Biochemist: The target is antibiotic biosynthesis monooxygenase from a Chloroflexia bacterium: MYVRIVRGQPQPEQAEELARRWKEYAAPRLNSAPGFRHGYLSVERTTNRVAGVTVWDNKPGEAVDQTMREFGQQVQDIIAVPPVIEDYEVLAEA

The starting nanobody, numbered sequentially like the target, is: QVQLVETGGGLVQPGGSLRLSCTASGFTLSDYTTTWYRQAPGKQRELVAVISVKGGRTNYTDSVRGRFTISRDNTKNMVYLQMNSLKPEDTAVYYCNVPFNPSWGQGTQVTVSS

Structure prediction before any mutation:
């Protein structure tokens, strides 16, 4: 089982718009992807930094990566700090 | 499978210059905002410079502003980082990437020492 963390920063006051586009474009495609469990797009309000957290049965494959790169193109007008992806193997679950 | 390829690193003296190049296989780099990052030994990878799809907007981390220039040639599907007035603090492995791509290239080593 894997956790994917995506950290980035939208332009000022664009966190909600990023979330709206994520829900419209990314969420349905992620929900259709094999092995997808859960996903959240979250914001730290003081810094306007965002984190996307998704949980997977197996490490996400190229089809998921392509979907996320296409999402990046859809939102490039409102991104200040480009997102970086990190994948972690789950060692323990509560 | 997508792959980023970084070239142009090397050993230079302080005050020297290098030009890094970024290419990609498996996708068209000119469709993406592209970012140069660097990672020094024992440090986290940090953003250096960002260029928009069309090349009209750029941004830089404060420590390189005025010394480094990011540019692109979309007819060649290439992104560049011109590094001038190099300092020992610029010593790192340099990487390019696009948003939401989890695959990193091997990077290109830049070493600034006398």
């Amino acid at each position: 089982m894997y956790v994917r963390i995506v950290r980035g920063q939208p332009q000022p006051e664009q966190a909600e718009e990023l979330a709206r586009r994520w829900k419209e474009y990314a969420a349905p495609r992620l929900n259709s992807a094999p092995g997808f469990r859960h996903g959240y797009l979250s914001v730290e309000r003081t810094t306007n930094r965002v984190a996307g957290v998704t949980v997977w049965d197996n490490k996400p494959g190229e089809a998921v990566d392509q979907t996320m790169r296409e999402f990046g193109q859809q939102v490039q007008d409102i991104i200040a700090v480009p997102p970086v992806i990190e994948d972690y193997e789950v060692l323990a679950e509560a | 499978q997508v792959q980023l390829v970084e070239t142009g690193g090397g050993l230079v003296q302080p005050g020297g210059s290098l030009r890094l190049s970024c290419t990609a296989s498996g996708f068209t780099l000119s469709d993406y905002t592209t970012t140069w990052y660097r990672q020094a030994p024992g440090k986290q990878r940090e953003l250096v410079a960002v260029i928009s799809v069309k090349g009209g907007r750029t941004n830089y981390t404060d420590s390189v502003r005025g010394r480094f220039t990011i540019s692109r040639d979309n007819t060649k599907n290439m992104v560049y980082l011109q590094m001038n007035s190099l300092k020992p603090e610029d010593t790192a492995v340099y990487y390019c990437n696009v948003p939401f791509n989890p695959s990193w290239g091997q990077g290109t080593q830049v070493t600034v020492s006398s």

Structural biologist: Every structure and binding outcome here is computed, not measured.

Biochemist: Is the binder mutation Y32E, in CDR1, enhancing, neutral or detrimental?

Structural biologist: Neutral in the prediction, so the starting design remains the incumbent. Tyrosine rests against target R69 and Q73, which glutamate only grazes. Neighboring hydrogen bonds to target Q73 and Q76 also disappear, so the contacts don't explain the tie.

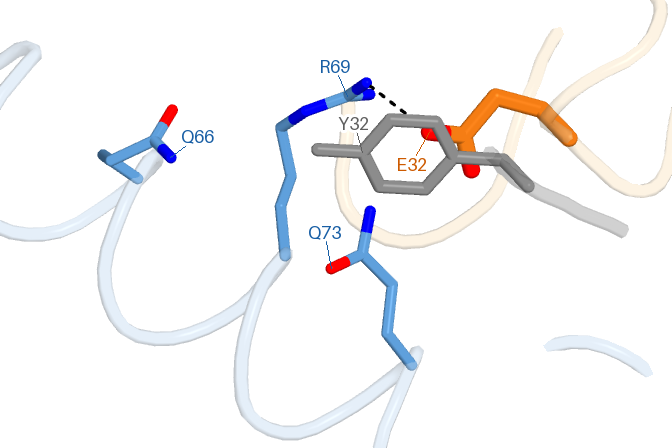
Y32E near target R69 and Q73, with the old side chain gray, the new one orange and target residues blue. Only one of the repeated predictions is pictured each time, with dashes for its possible hydrogen bonds; a bond that most other predictions lack is treated as absent in the text.

Biochemist: Would you anticipate weaker binding from P102R, in CDR3?

Structural biologist: Yes, weaker binding is predicted. Proline sits against target D65 and I85. Arginine might seem a partner for that aspartate, but the variant cannot be placed reliably. Perhaps the loop needs proline's compact, rigid ring.

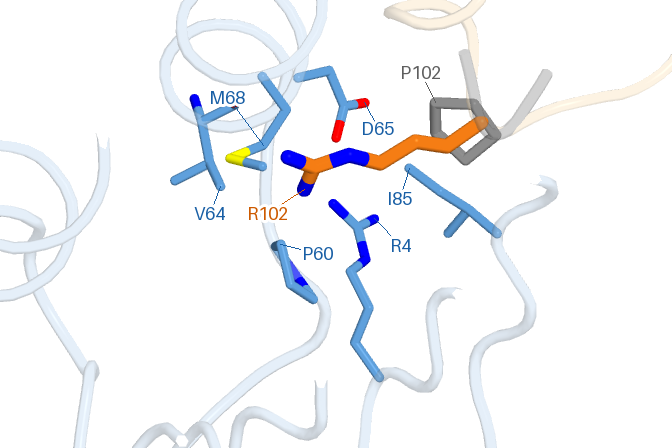
P102R laid onto the earlier design's pose, near target R4, D65, M68 and I85.

Biochemist: Is P99M, also in CDR3, an upgrade?

Structural biologist: Yes, a predicted upgrade, and it becomes the incumbent. Proline contacts target P83, whereas methionine reaches target Q76 and I79. Binder T35 and F100 also gain contacts with target P82 and V75, respectively. The longer, flexible side chain probably fills this largely nonpolar patch better.

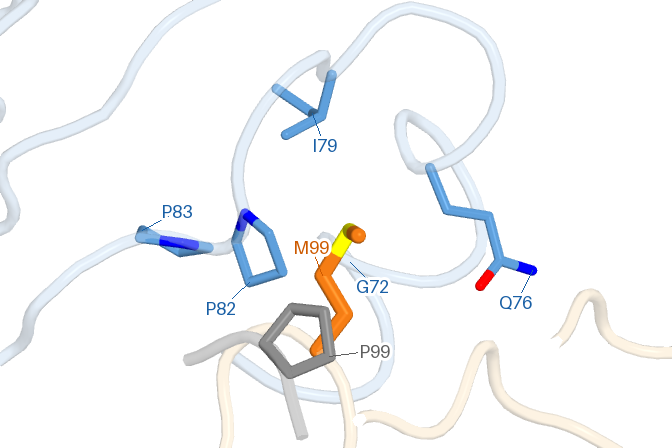
P99M beside target Q76, I79, P82 and P83.

Biochemist: Does a variant combining D31K and Y32W in CDR1 with M99P bind less well?

Structural biologist: Yes, far less well in the model, with no trustworthy pose. The mutations alter residues that meet target R69, Q73, Q76 and I79. Undoing the methionine plausibly contributes, but this trial cannot apportion blame.

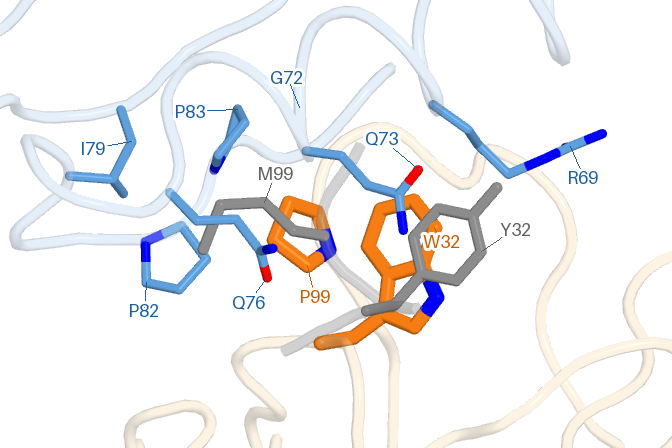
M99P and Y32W near target R69, Q73, Q76 and I79.

Biochemist: True or false: S52W, in CDR2, would outperform the incumbent.

Structural biologist: True, it is predicted to bind better and is kept. Serine has no lasting target contact, while tryptophan lies against target I79, A80 and P82. Its broad ring appears well suited to covering this hydrophobic loop.

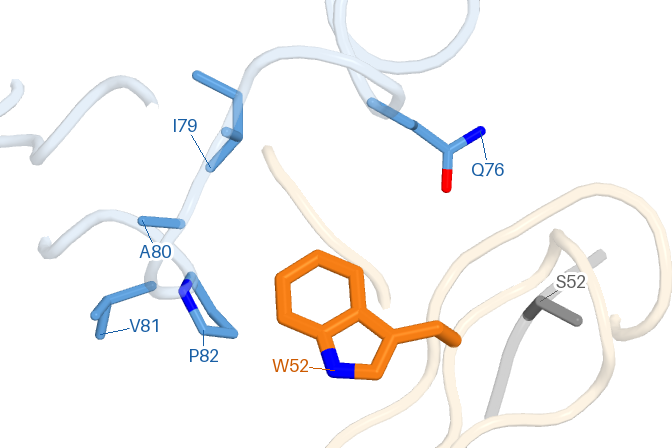
S52W beside target I79, A80 and P82.

Biochemist: Where does T35L, in CDR1, stand against the incumbent?

Structural biologist: Above it in predicted binding, so leucine carries forward. Threonine's marginal contact with target P82 becomes proper packing, plausibly because a hydrocarbon side chain suits the proline ring. Binder F100 gains target I79 but loses target V6, and binder V50 and W52 give up target P82.

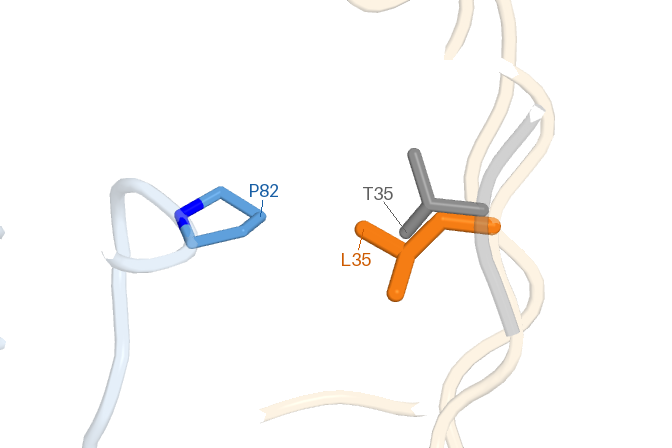
T35L next to target P82.

Biochemist: How would you classify L29I and Y32S in CDR1 together with G56D in CDR2?

Structural biologist: Enhancing, as computed, and all three join the incumbent. Binder positions 29 and 56 make no stable target contact before or after. Serine gives up tyrosine's packing against target R69 and Q73, only brushing Q73 and Q76, while binder W52 regains target P82. These contacts don't clearly explain the gain, and no single mutation can claim it.

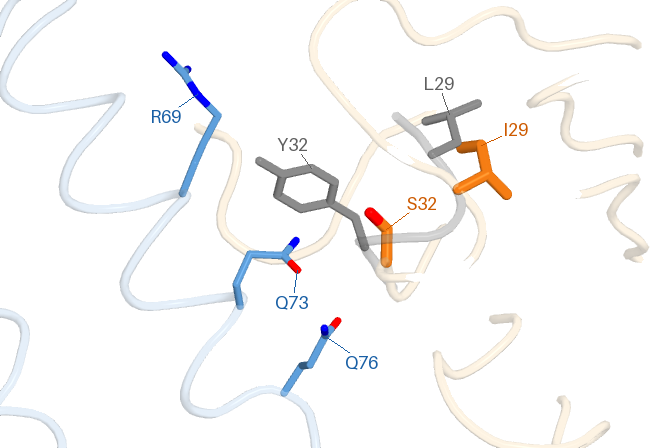
Y32S and L29I with target R69, Q73 and Q76.

Biochemist: Should we expect F100L, in CDR3, to weaken binding?

Structural biologist: Yes, that is the prediction. Phenylalanine nestles against M68, F71, G72 and V75 on the target's helix and I79 and P83 on its loop. Leucine picks up target I85 but loses V75 and I79, suggesting that it is too small to span the site.

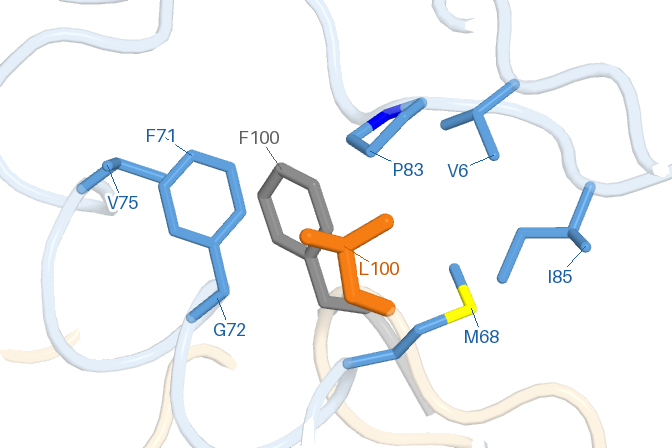
F100L among target M68, F71, V75, P83 and I85.

Biochemist: Is the combination of S32W, W52R and P102A an upgrade?

Structural biologist: No, a predicted downgrade. Binder W32 leans on target R69 and Q73, and binder R52 trades nonpolar packing for hydrogen bonds to the target backbone at Q76, I79 and A80. The incumbent's P102 touches target R4, D65, M68 and I85, but alanine retains only I85. The lost packing may outweigh the additions.

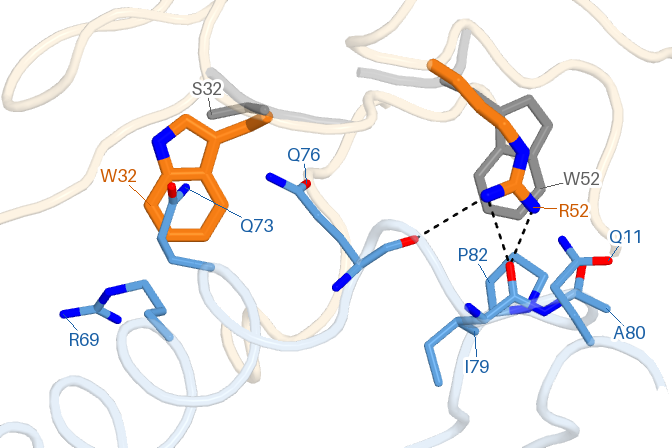
W52R and S32W near target R69, Q73, Q76, I79 and A80.

Biochemist: Does the CDR1 variant F27E bind less well?

Structural biologist: Yes, its modelled binding is much weaker. Phenylalanine lies against target R69, whereas glutamate finds no steady partner despite its complementary charge. The backbone hydrogen bond from binder D31 to target Q76 also goes. The ring may both support the arginine and shape CDR1.

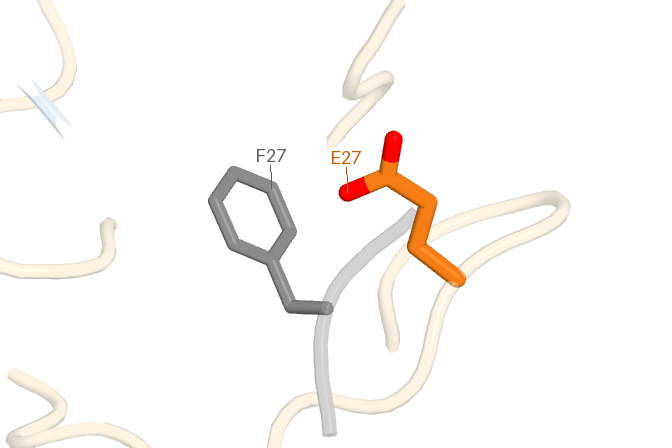
F27E, with the old binder laid onto the new pose and no target residue close enough to draw.

Biochemist: True or false: P102E would beat the incumbent.

Structural biologist: False, it is expected to fall far short. Of proline's target partners, glutamate keeps only I85, and it brings a negative charge near target D87. Repulsion may add to the cost, though arginine's earlier loss suggests charge isn't the whole story.

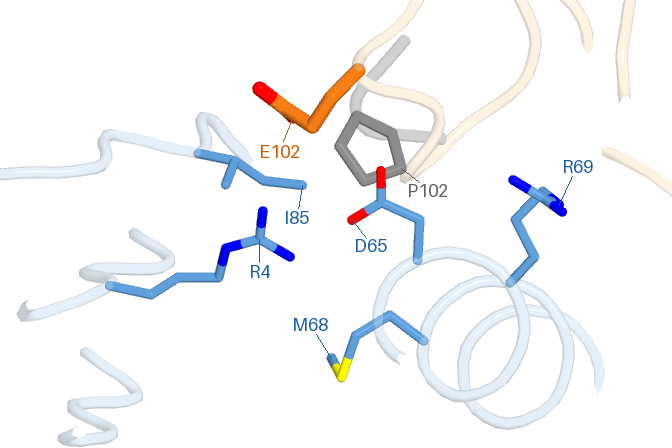
P102E near target R4, D65, M68 and I85.

Biochemist: Where would you place S32N with the CDR3 mutations P102Q and S103A?

Structural biologist: Far below the incumbent in predicted binding. Asparagine gains a hydrogen bond to target Q73, but glutamine loses target R4 and M68, and alanine loses serine's faint contact with target R69. Replacing proline is a reasonable suspect, although this trial doesn't isolate it.

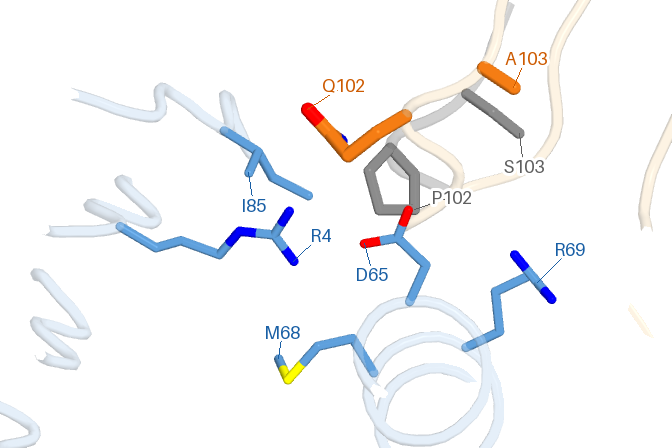
P102Q and S103A near target R4, D65, M68, R69 and I85.

Biochemist: Is T33V, in CDR1, enhancing, neutral or detrimental?

Structural biologist: Detrimental to predicted affinity. Threonine hydrogen-bonds to target Q76 through both backbone and side chain. Valine is similar in size and keeps the backbone bond, but its side chain can only rest against the glutamine. Binder V53 loses that residue too. The hydroxyl therefore seems to matter.

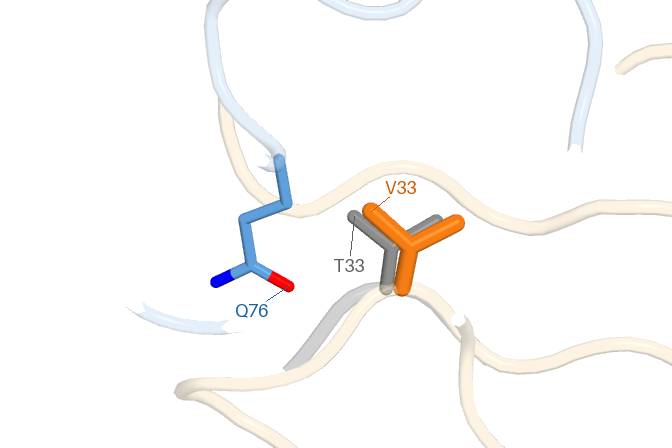
T33V beside target Q76.

Biochemist: Would you anticipate weaker binding with F100Y?

Structural biologist: Yes, the model anticipates a loss. Tyrosine keeps most of phenylalanine's contacts, exchanging target I79 for V6, while binder F27 comes away from target R69. The added hydroxyl may be awkward to accommodate in such nonpolar surroundings.

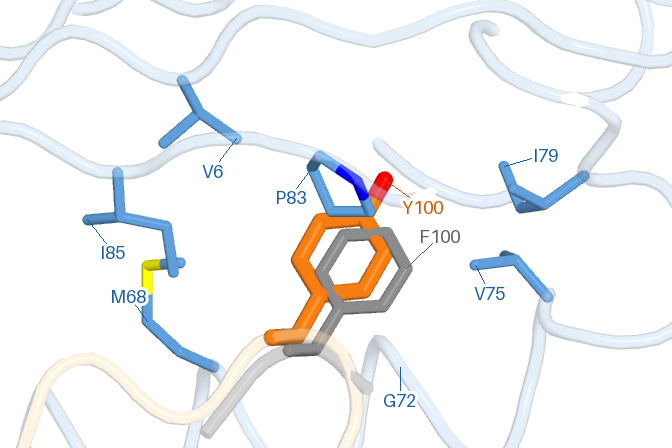
F100Y among target V6, M68, V75, I79 and P83.

Biochemist: Do D31K, W52S and F100L together make an upgrade?

Structural biologist: No, a computed downgrade. Lysine preserves the hydrogen bond to target Q76, which uses the binder's backbone. Serine abandons tryptophan's contacts with target I79, A80 and P82, and leucine again misses target V75 and I79. Both losses agree with the single mutations at those positions.

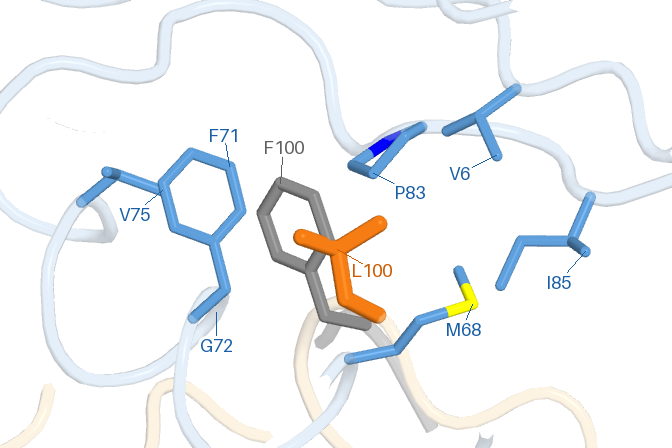
F100L with target M68, F71, G72, V75 and P83.

Biochemist: Does R57L, in CDR2, bind less well than the incumbent?

Structural biologist: Yes, less well by prediction. Arginine only skims target Q11, and leucine makes no persistent contact. Binder F27 also loses target R69, but the local contacts offer little explanation.

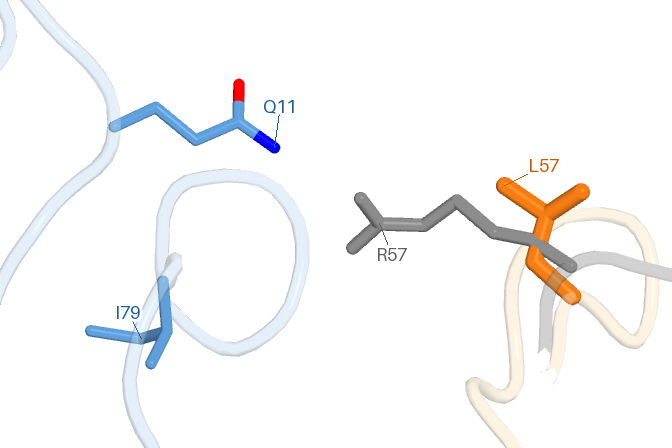
R57L with target Q11 and I79.

Biochemist: True or false: combining S32F, M99F and S103E would outperform the incumbent.

Structural biologist: False, it is predicted to underperform by a wide margin. Binder F32 settles against target Q73, and binder F99 keeps methionine's partners while adding target G72. However, glutamate sits near the like charge of target D65, and binder F27 and F100 lose target R69 and I79, respectively. Repulsion or crowding could be responsible.

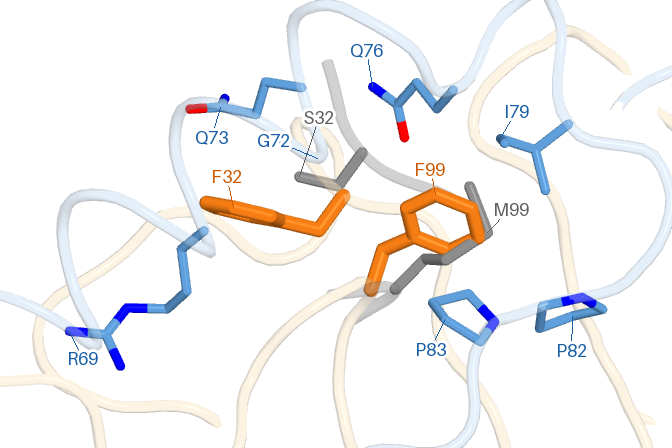
M99F and S32F near target G72, Q73, Q76, I79 and P82.

Biochemist: How does P102L compare with the incumbent?

Structural biologist: Far below it in modelled binding. Leucine holds target M68 and I85 but loses R4 and D65, while binder M99 and F100 lose target P82 and F71, respectively. Hydrophobicity alone seems insufficient, which fits the idea that proline positions its neighbors.

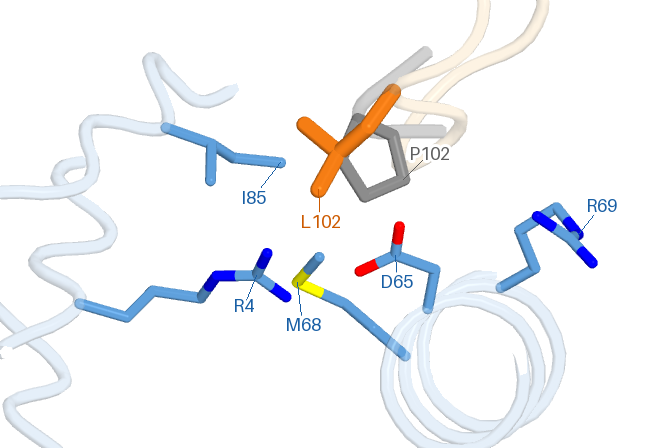
P102L near target R4, D65, M68 and I85.

Biochemist: How would you classify the effect of F100R?

Structural biologist: Strongly detrimental in the prediction. No reliable pose emerges, so arginine's contacts are unknown. Putting a charge where phenylalanine meets target M68, F71 and V75 is probably costly.

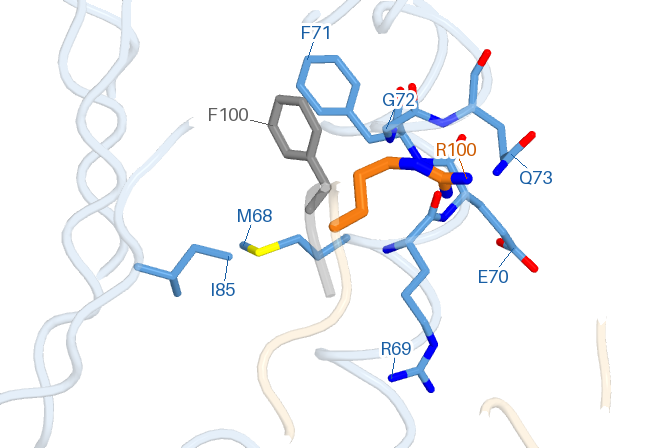
F100R laid onto the earlier design's pose, near target M68, F71 and G72.

Biochemist: Which design comes out best overall?

Structural biologist: The one carrying L29I, Y32S, T35L, S52W, G56D and P99M, which has a confidently modelled interface and is predicted to bind far better than the start: QVQLVETGGGLVQPGGSLRLSCTASGFTISDSTTLWYRQAPGKQRELVAVIWVKGDRTNYTDSVRGRFTISRDNTKNMVYLQMNSLKPEDTAVYYCNVMFNPSWGQGTQVTVSS

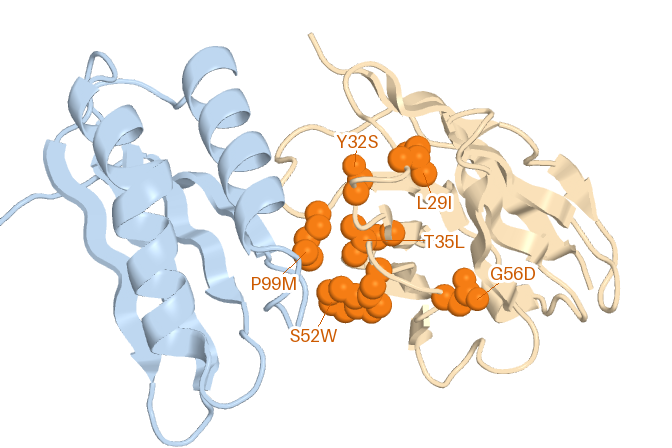
The whole final complex, with the target pale blue, the binder pale orange and side chains that differ from the start as orange spheres.

Biochemist: What does this target want from a binder?

Structural biologist: The predictions favor nonpolar coverage of the target loop from I79 to P83, supplied by binder L35, W52 and M99. Against the target helix, they prefer phenylalanine at binder position 100 to leucine, tyrosine or arginine, and proline at 102 to every replacement tried.

Around that core, they favor binder F27 against target R69, which also hydrogen-bonds to the untested binder N101, and the hydroxyl of binder T33 for target Q76. Binder R57 is preferred to leucine for unclear reasons, while position 32 appears more tolerant.

They argue against shrinking the aromatic anchors, adding polarity at binder position 100 and, more tentatively, placing acidic side chains near target D65 or D87. Variants that gain hydrogen bonds while surrendering core packing are repeatedly predicted to bind worse.